# Substitutions in a nanobody designed against ribosomal protein bS6

The target was the small ribosomal subunit protein bS6 from Lentisphaera.

Target sequence: MKKYDAIFILNDRKYEDGGEAFSKKVEEQIVSLGGSDVTVKNMGRKQFARAIGKRTSGLYLRFFLNLPEDKVSEFIESYRLDNTVLRTVVYNYEIPENAVTLDLNK

Starting nanobody, numbered sequentially like the target: EVQLVESGGGLVQTGDSLRLSCAASGSKFEISVMAWFRQAPGKQRELVARVIKSGIAFYADFAKVRFTISRDTAKQTVYLQMSSLRPEDTAVYYCAVYVAGNDYWGQGTQVTVSS

All structures, and all judgements of whether a substitution strengthened, weakened or preserved binding, were computed rather than measured.

## CDR2 and CDR3 beside the target's Asp82

For Arg50→Trp and Ile56→Arg, the model expected binding to fall sharply. Arg50 had formed a salt bridge with target Asp82 and a hydrogen bond to the backbone of target Ser78, while Ile56 lay against target Glu28 and Gln29. The variant could not be placed reliably, so neither substitution could be singled out.

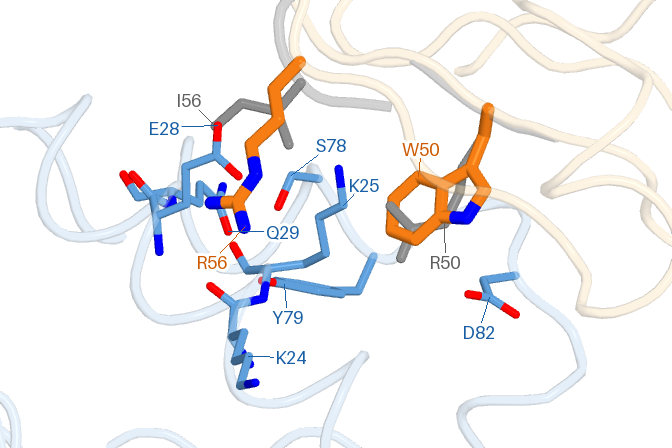
Arg50→Trp and Ile56→Arg overlaid on the earlier pose near target Glu28, Gln29 and Asp82, with old side chains gray, new ones orange and target residues blue. These views use one predicted model apiece and draw its polar contacts as dashes; some don't hold up in repeat predictions, and the text doesn't count them.

The interface after Arg50→Gln, Phe58→Thr and Asp103→Glu was plausibly far less stable, and no dependable pose emerged. Glutamine could not form the salt bridge to target Asp82, and threonine lacked the ring that had touched target Phe22, Lys25 and Tyr79. Glutamate kept the charge with which Asp103 had paired with target Arg80.

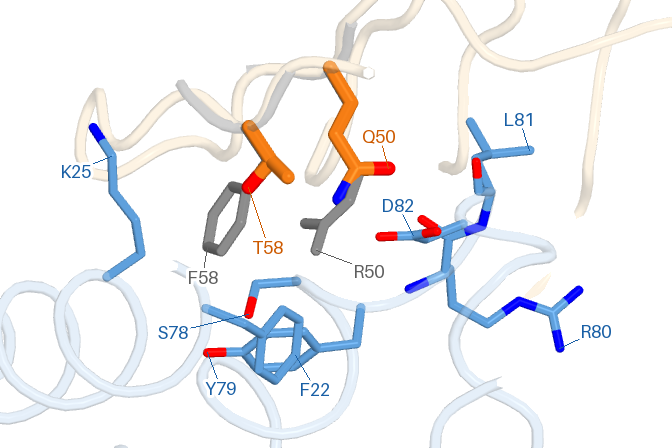
Arg50→Gln and Phe58→Thr overlaid near target Phe22, Tyr79 and Asp82.

With Arg50→Tyr, Tyr98→Phe and Asp103→Tyr, predicted binding came out much stronger than for the starting design. Tyr50 still touched target Tyr79 and Asp82, replacing the salt bridge with a hydrogen bond to Asp82. Phe98 retained target Glu77, Arg80 and Leu81 as neighbours, while Tyr103 gave up a salt bridge and rested against Arg80 and Leu81. The binder's Ile56 also reached target Lys25. Aromatic surface may have suited this patch better than charge, although no substitution was isolated. All three were carried forward.

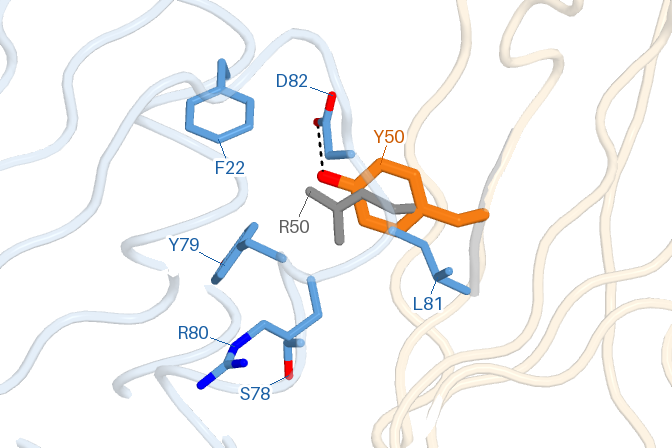
Arg50→Tyr beside target Ser78, Tyr79 and Asp82.

## The aromatic positions and their neighbours

For Tyr59→Lys and Phe98→Gly, binding was expected to drop steeply, and the pose became uncertain. Tyr59 had only grazed target Lys25, whereas Phe98 had covered target Glu77, Arg80 and Leu81, making loss of its ring the likelier cause.

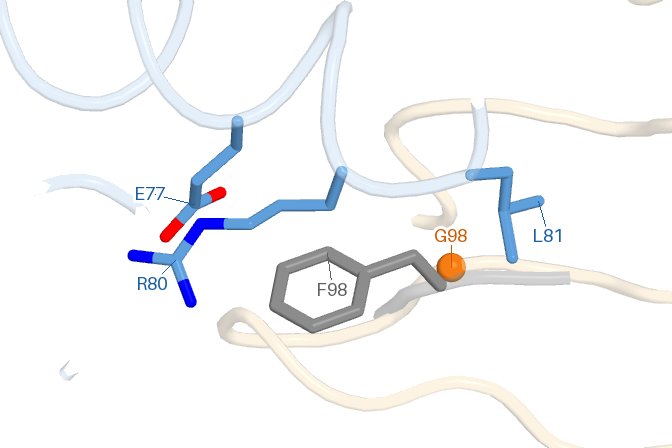
Phe98→Gly overlaid near target Glu77, Arg80 and Leu81.

After Ile52→Ala and Phe58→Gln, the modelled interface was far less stable, with no trustworthy arrangement. Both substitutions removed nonpolar surface, the first beside target Gln29 and Ser78, the second beside target Phe22, Lys25 and Tyr79.

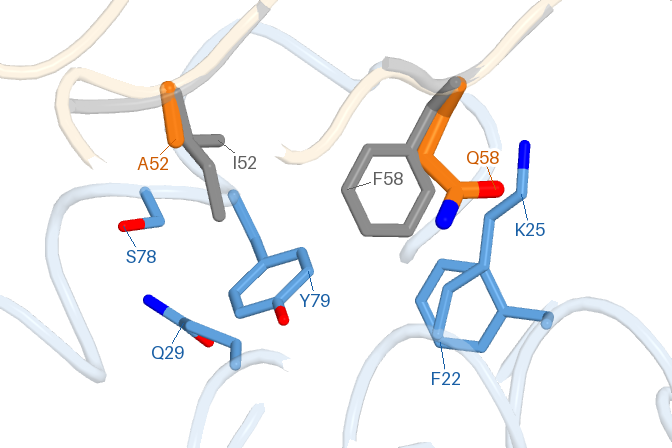
Ile52→Ala and Phe58→Gln overlaid near target Phe22, Gln29 and Tyr79.

With Lys53→His and Tyr103→Trp, predicted binding was much weaker than for the best design so far, and the complex was unresolved. Histidine, usually neutral, may have complemented target Glu74 less well than lysine had. The larger tryptophan may also have fitted poorly against target Arg80 and Leu81.

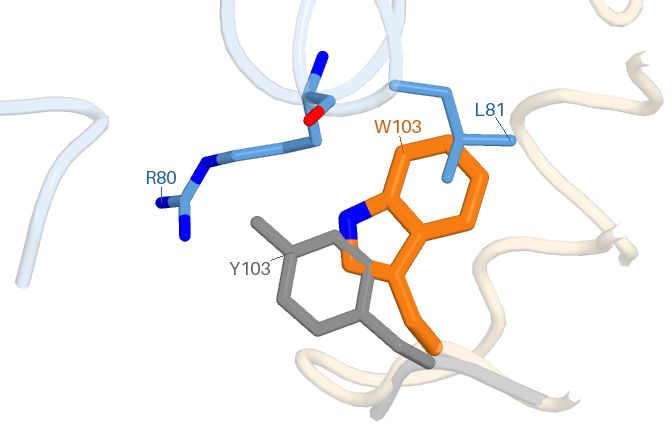
Tyr103→Trp overlaid near target Arg80 and Leu81.

For Tyr50→Leu, Ile52→Phe and Phe58→Lys, the model anticipated a large fall in binding and found no convincing pose. Leucine could not hydrogen-bond to target Asp82, phenylalanine added bulk near target Gln29 and Ser78, and lysine brought a like charge towards target Lys25. Any of these could have contributed.

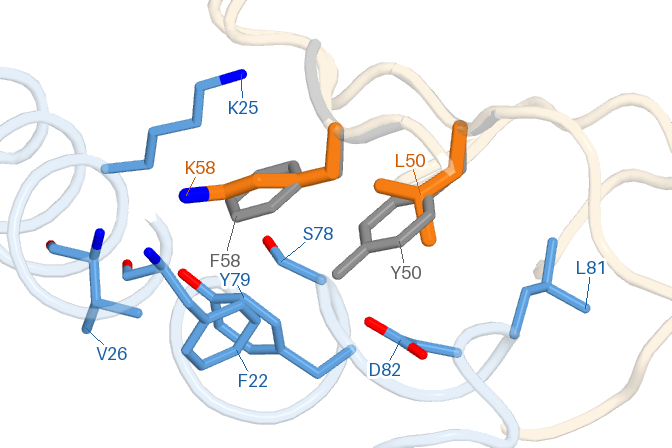
Tyr50→Leu and Phe58→Lys overlaid near target Lys25, Tyr79 and Asp82.

The interface after Phe58→Val, Tyr59→Gly and Tyr103→Phe was plausibly much less stable and could not be modelled with confidence. Position 103 kept a ring beside target Arg80, but glycine may have loosened the CDR2 backbone. Valine, like threonine, glutamine and lysine before it, offered no ring to target Phe22 and Tyr79.

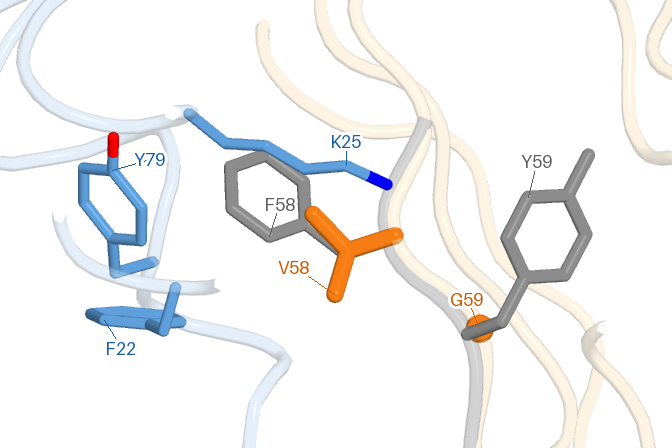
Phe58→Val and Tyr59→Gly overlaid near target Phe22, Lys25 and Tyr79.

With Tyr50→Gly and Tyr103→Asn, computed binding came out far weaker, without a settled pose. Removing both rings presumably uncovered much of the target's Tyr79–Asp82 stretch, and glycine also forfeited the hydrogen bond to Asp82.

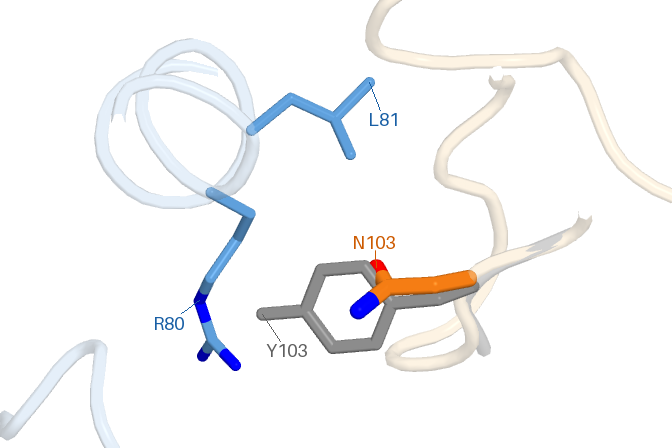
Tyr103→Asn overlaid near target Arg80 and Leu81.

## Around the target's Glu77 and Leu81

For Ser32→Leu and Val33→Ser in CDR1, the model expected binding to rise. Leu32 exchanged a hydrogen bond with target Glu77 for packing against the same residue. Ser33 only brushed target Ser78 and Leu81, where valine had rested against Leu81, and the binder's Ala96 lost contact with that leucine. These contacts did not readily explain the gain. Both substitutions joined the best design so far.

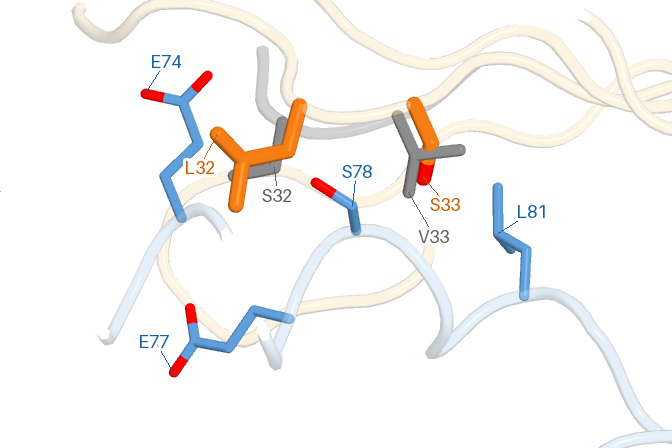
Ser32→Leu and Val33→Ser beside target Glu77, Ser78 and Leu81.

The interface after Tyr59→His, Val97→Leu and Tyr103→Leu was plausibly about as stable as before. Positions 59 and 97 had little contact either way. Tyr103, by then hydrogen-bonded to the side chain and backbone of target Arg80, gave way to a leucine touching only target Leu81. The binder's Asp61 and Phe98 also lost contact with target Glu16 and Glu77, respectively. Covering Leu81 thus seemed sufficient at position 103 in this setting, but the variant was not retained.

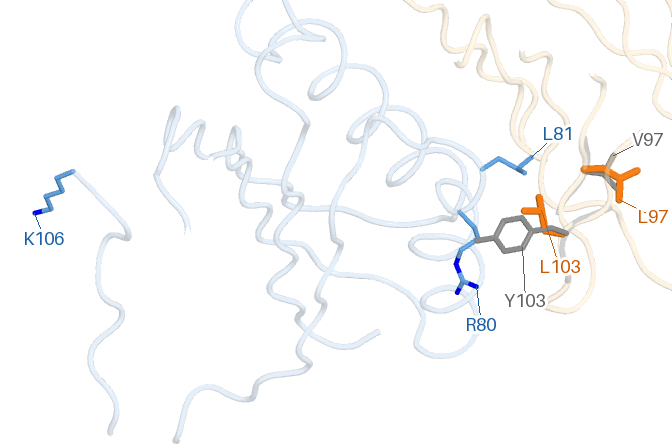
Val97→Leu and Tyr103→Leu beside target Arg80 and Leu81.

With Ser33→Ile and Ile52→Leu, predicted binding was far weaker than for the best design so far. Leu52 kept target Gln29 and Ser78 as partners, and Ile33 reached target Glu77. However, the binder's Leu32, Ala35 and Leu47 lost their contacts with target Glu77, Leu81 and Asp82, respectively, and its Lys53 approached the like-charged target Lys71. Tyr50 of the binder gained contact with target Leu81 and a hydrogen bond to the Ser78 backbone, so the nanobody had apparently shifted into a poorer overall fit.

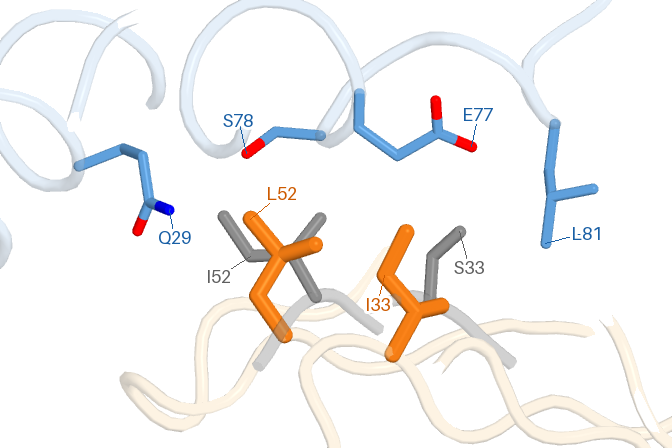
Ser33→Ile and Ile52→Leu beside target Gln29, Glu77 and Ser78.

For Ser33→Met and Ala35→Val, binding was expected to decline greatly, and the placement was unreliable. Both enlarged side chains facing target Leu81. Since alanine already reached that residue, crowding was a possible cause.

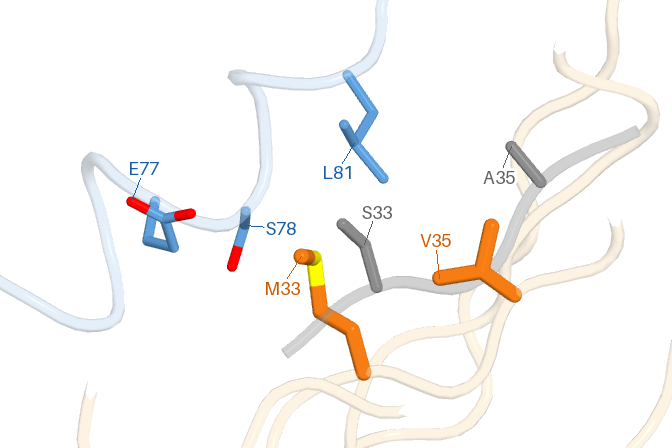
Ser33→Met and Ala35→Val near target Glu77, Ser78 and Leu81.

## CDR1 and the rim of CDR2

After Leu32→Ala and Ser54→Lys, the predicted interface was much less stable and lacked a clear pose. Alanine probably fell short of target Glu77, while lysine put a long, charged chain where serine had merely skimmed the target's Ser32.

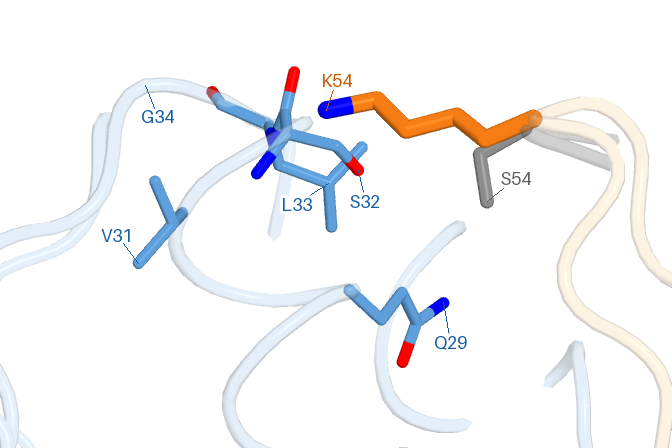
Ser54→Lys overlaid near target Gln29, Ser32 and Leu33.

With Ile56→Glu and Tyr103→Asp, modelled binding came out far weaker, with no secure placement. Ile56 had lain across target Lys25, Glu28 and Gln29, where glutamate risked repulsion from Glu28. Aspartate restored the starting residue at 103 but gave up the ring against target Arg80 and Leu81.

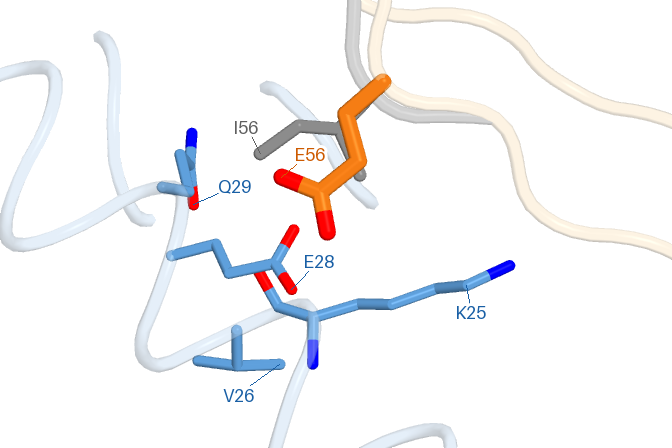
Ile56→Glu overlaid near target Lys25, Glu28 and Gln29.

For Ser33→Met, Ser54→Phe and Ile56→Leu, the model expected a severe loss of binding and gave no firm pose. Two lightly engaged serines became bulky residues, near target Leu81 and the target's Ser32, and leucine altered the branching against target Lys25, Glu28 and Gln29. Their separate effects remained unknown.

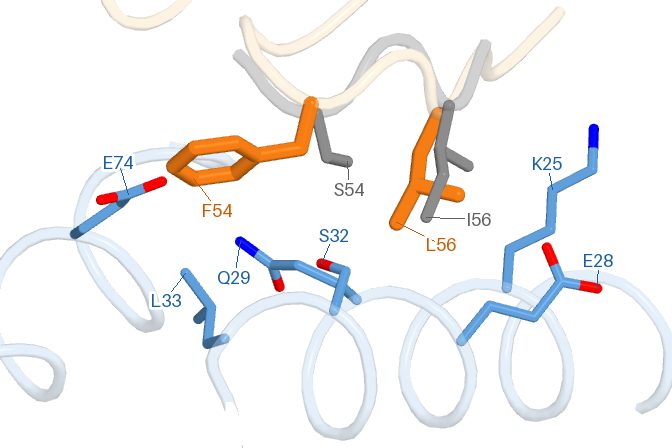
Ser54→Phe and Ile56→Leu overlaid near target Lys25, Gln29 and Ser32.

The interface after Ser33→Thr and Ala35→Ile was plausibly far less stable, and its geometry was undetermined. Threonine was similar in size to the valine that position 33 had once accommodated, so crowding of target Leu81 by Ile35 seemed the likelier explanation.

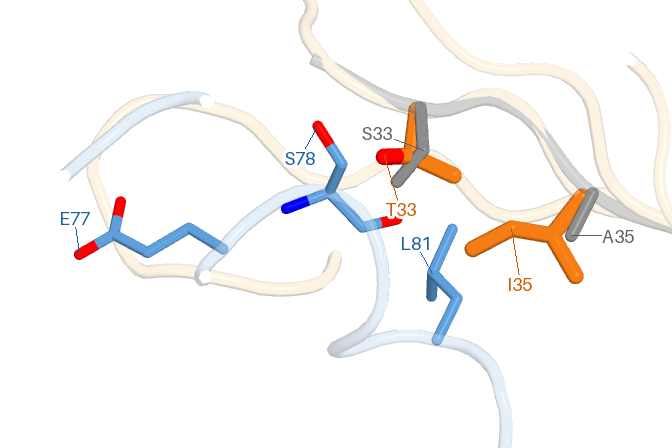
Ser33→Thr and Ala35→Ile overlaid near target Glu77, Ser78 and Leu81.

## The resulting interface

The best design overall combined Ser32→Leu, Val33→Ser, Arg50→Tyr, Tyr98→Phe and Asp103→Tyr. Its interface was modelled with confidence, and its predicted binding was far stronger than that of the starting nanobody.

Final sequence: EVQLVESGGGLVQTGDSLRLSCAASGSKFEILSMAWFRQAPGKQRELVAYVIKSGIAFYADFAKVRFTISRDTAKQTVYLQMSSLRPEDTAVYYCAVFVAGNYYWGQGTQVTVSS

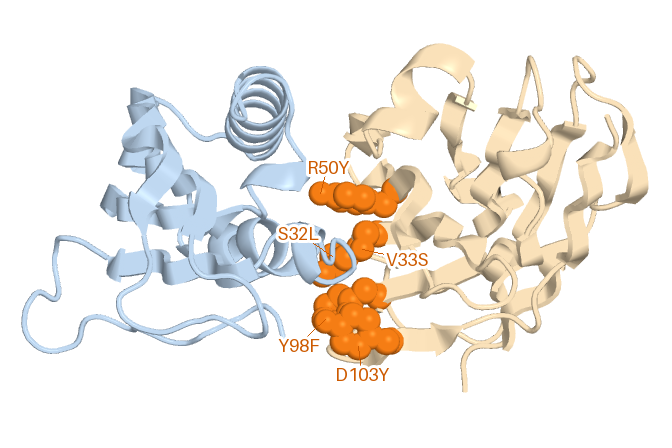
The final complex, with the target pale blue, the binder pale orange and side chains differing from the start shown as orange spheres.

Because substitutions always came in groups, preferences at single positions remained inferences. The predictions favored surrounding target Leu81 with a small Ala35, an aromatic Phe98 and either tyrosine or leucine at 103, the tyrosine also hydrogen-bonding to target Arg80. They favored Tyr50, whose ring met target Tyr79 while it hydrogen-bonded to Asp82, and Phe58 against target Phe22, Lys25 and Tyr79. Isoleucines at 52 and 56 suited the surface around target Gln29, Leu32 covered target Glu77, and Lys53 formed a salt bridge with target Glu74.

The predictions disfavored variants that removed the rings at binder positions 50, 58 or 98, placed charge at 56, introduced tryptophan at 50 or 103, or enlarged Ser33, Ala35 or Ser54. Overall, they favored closely fitted aromatic and aliphatic side chains, with small residues between them.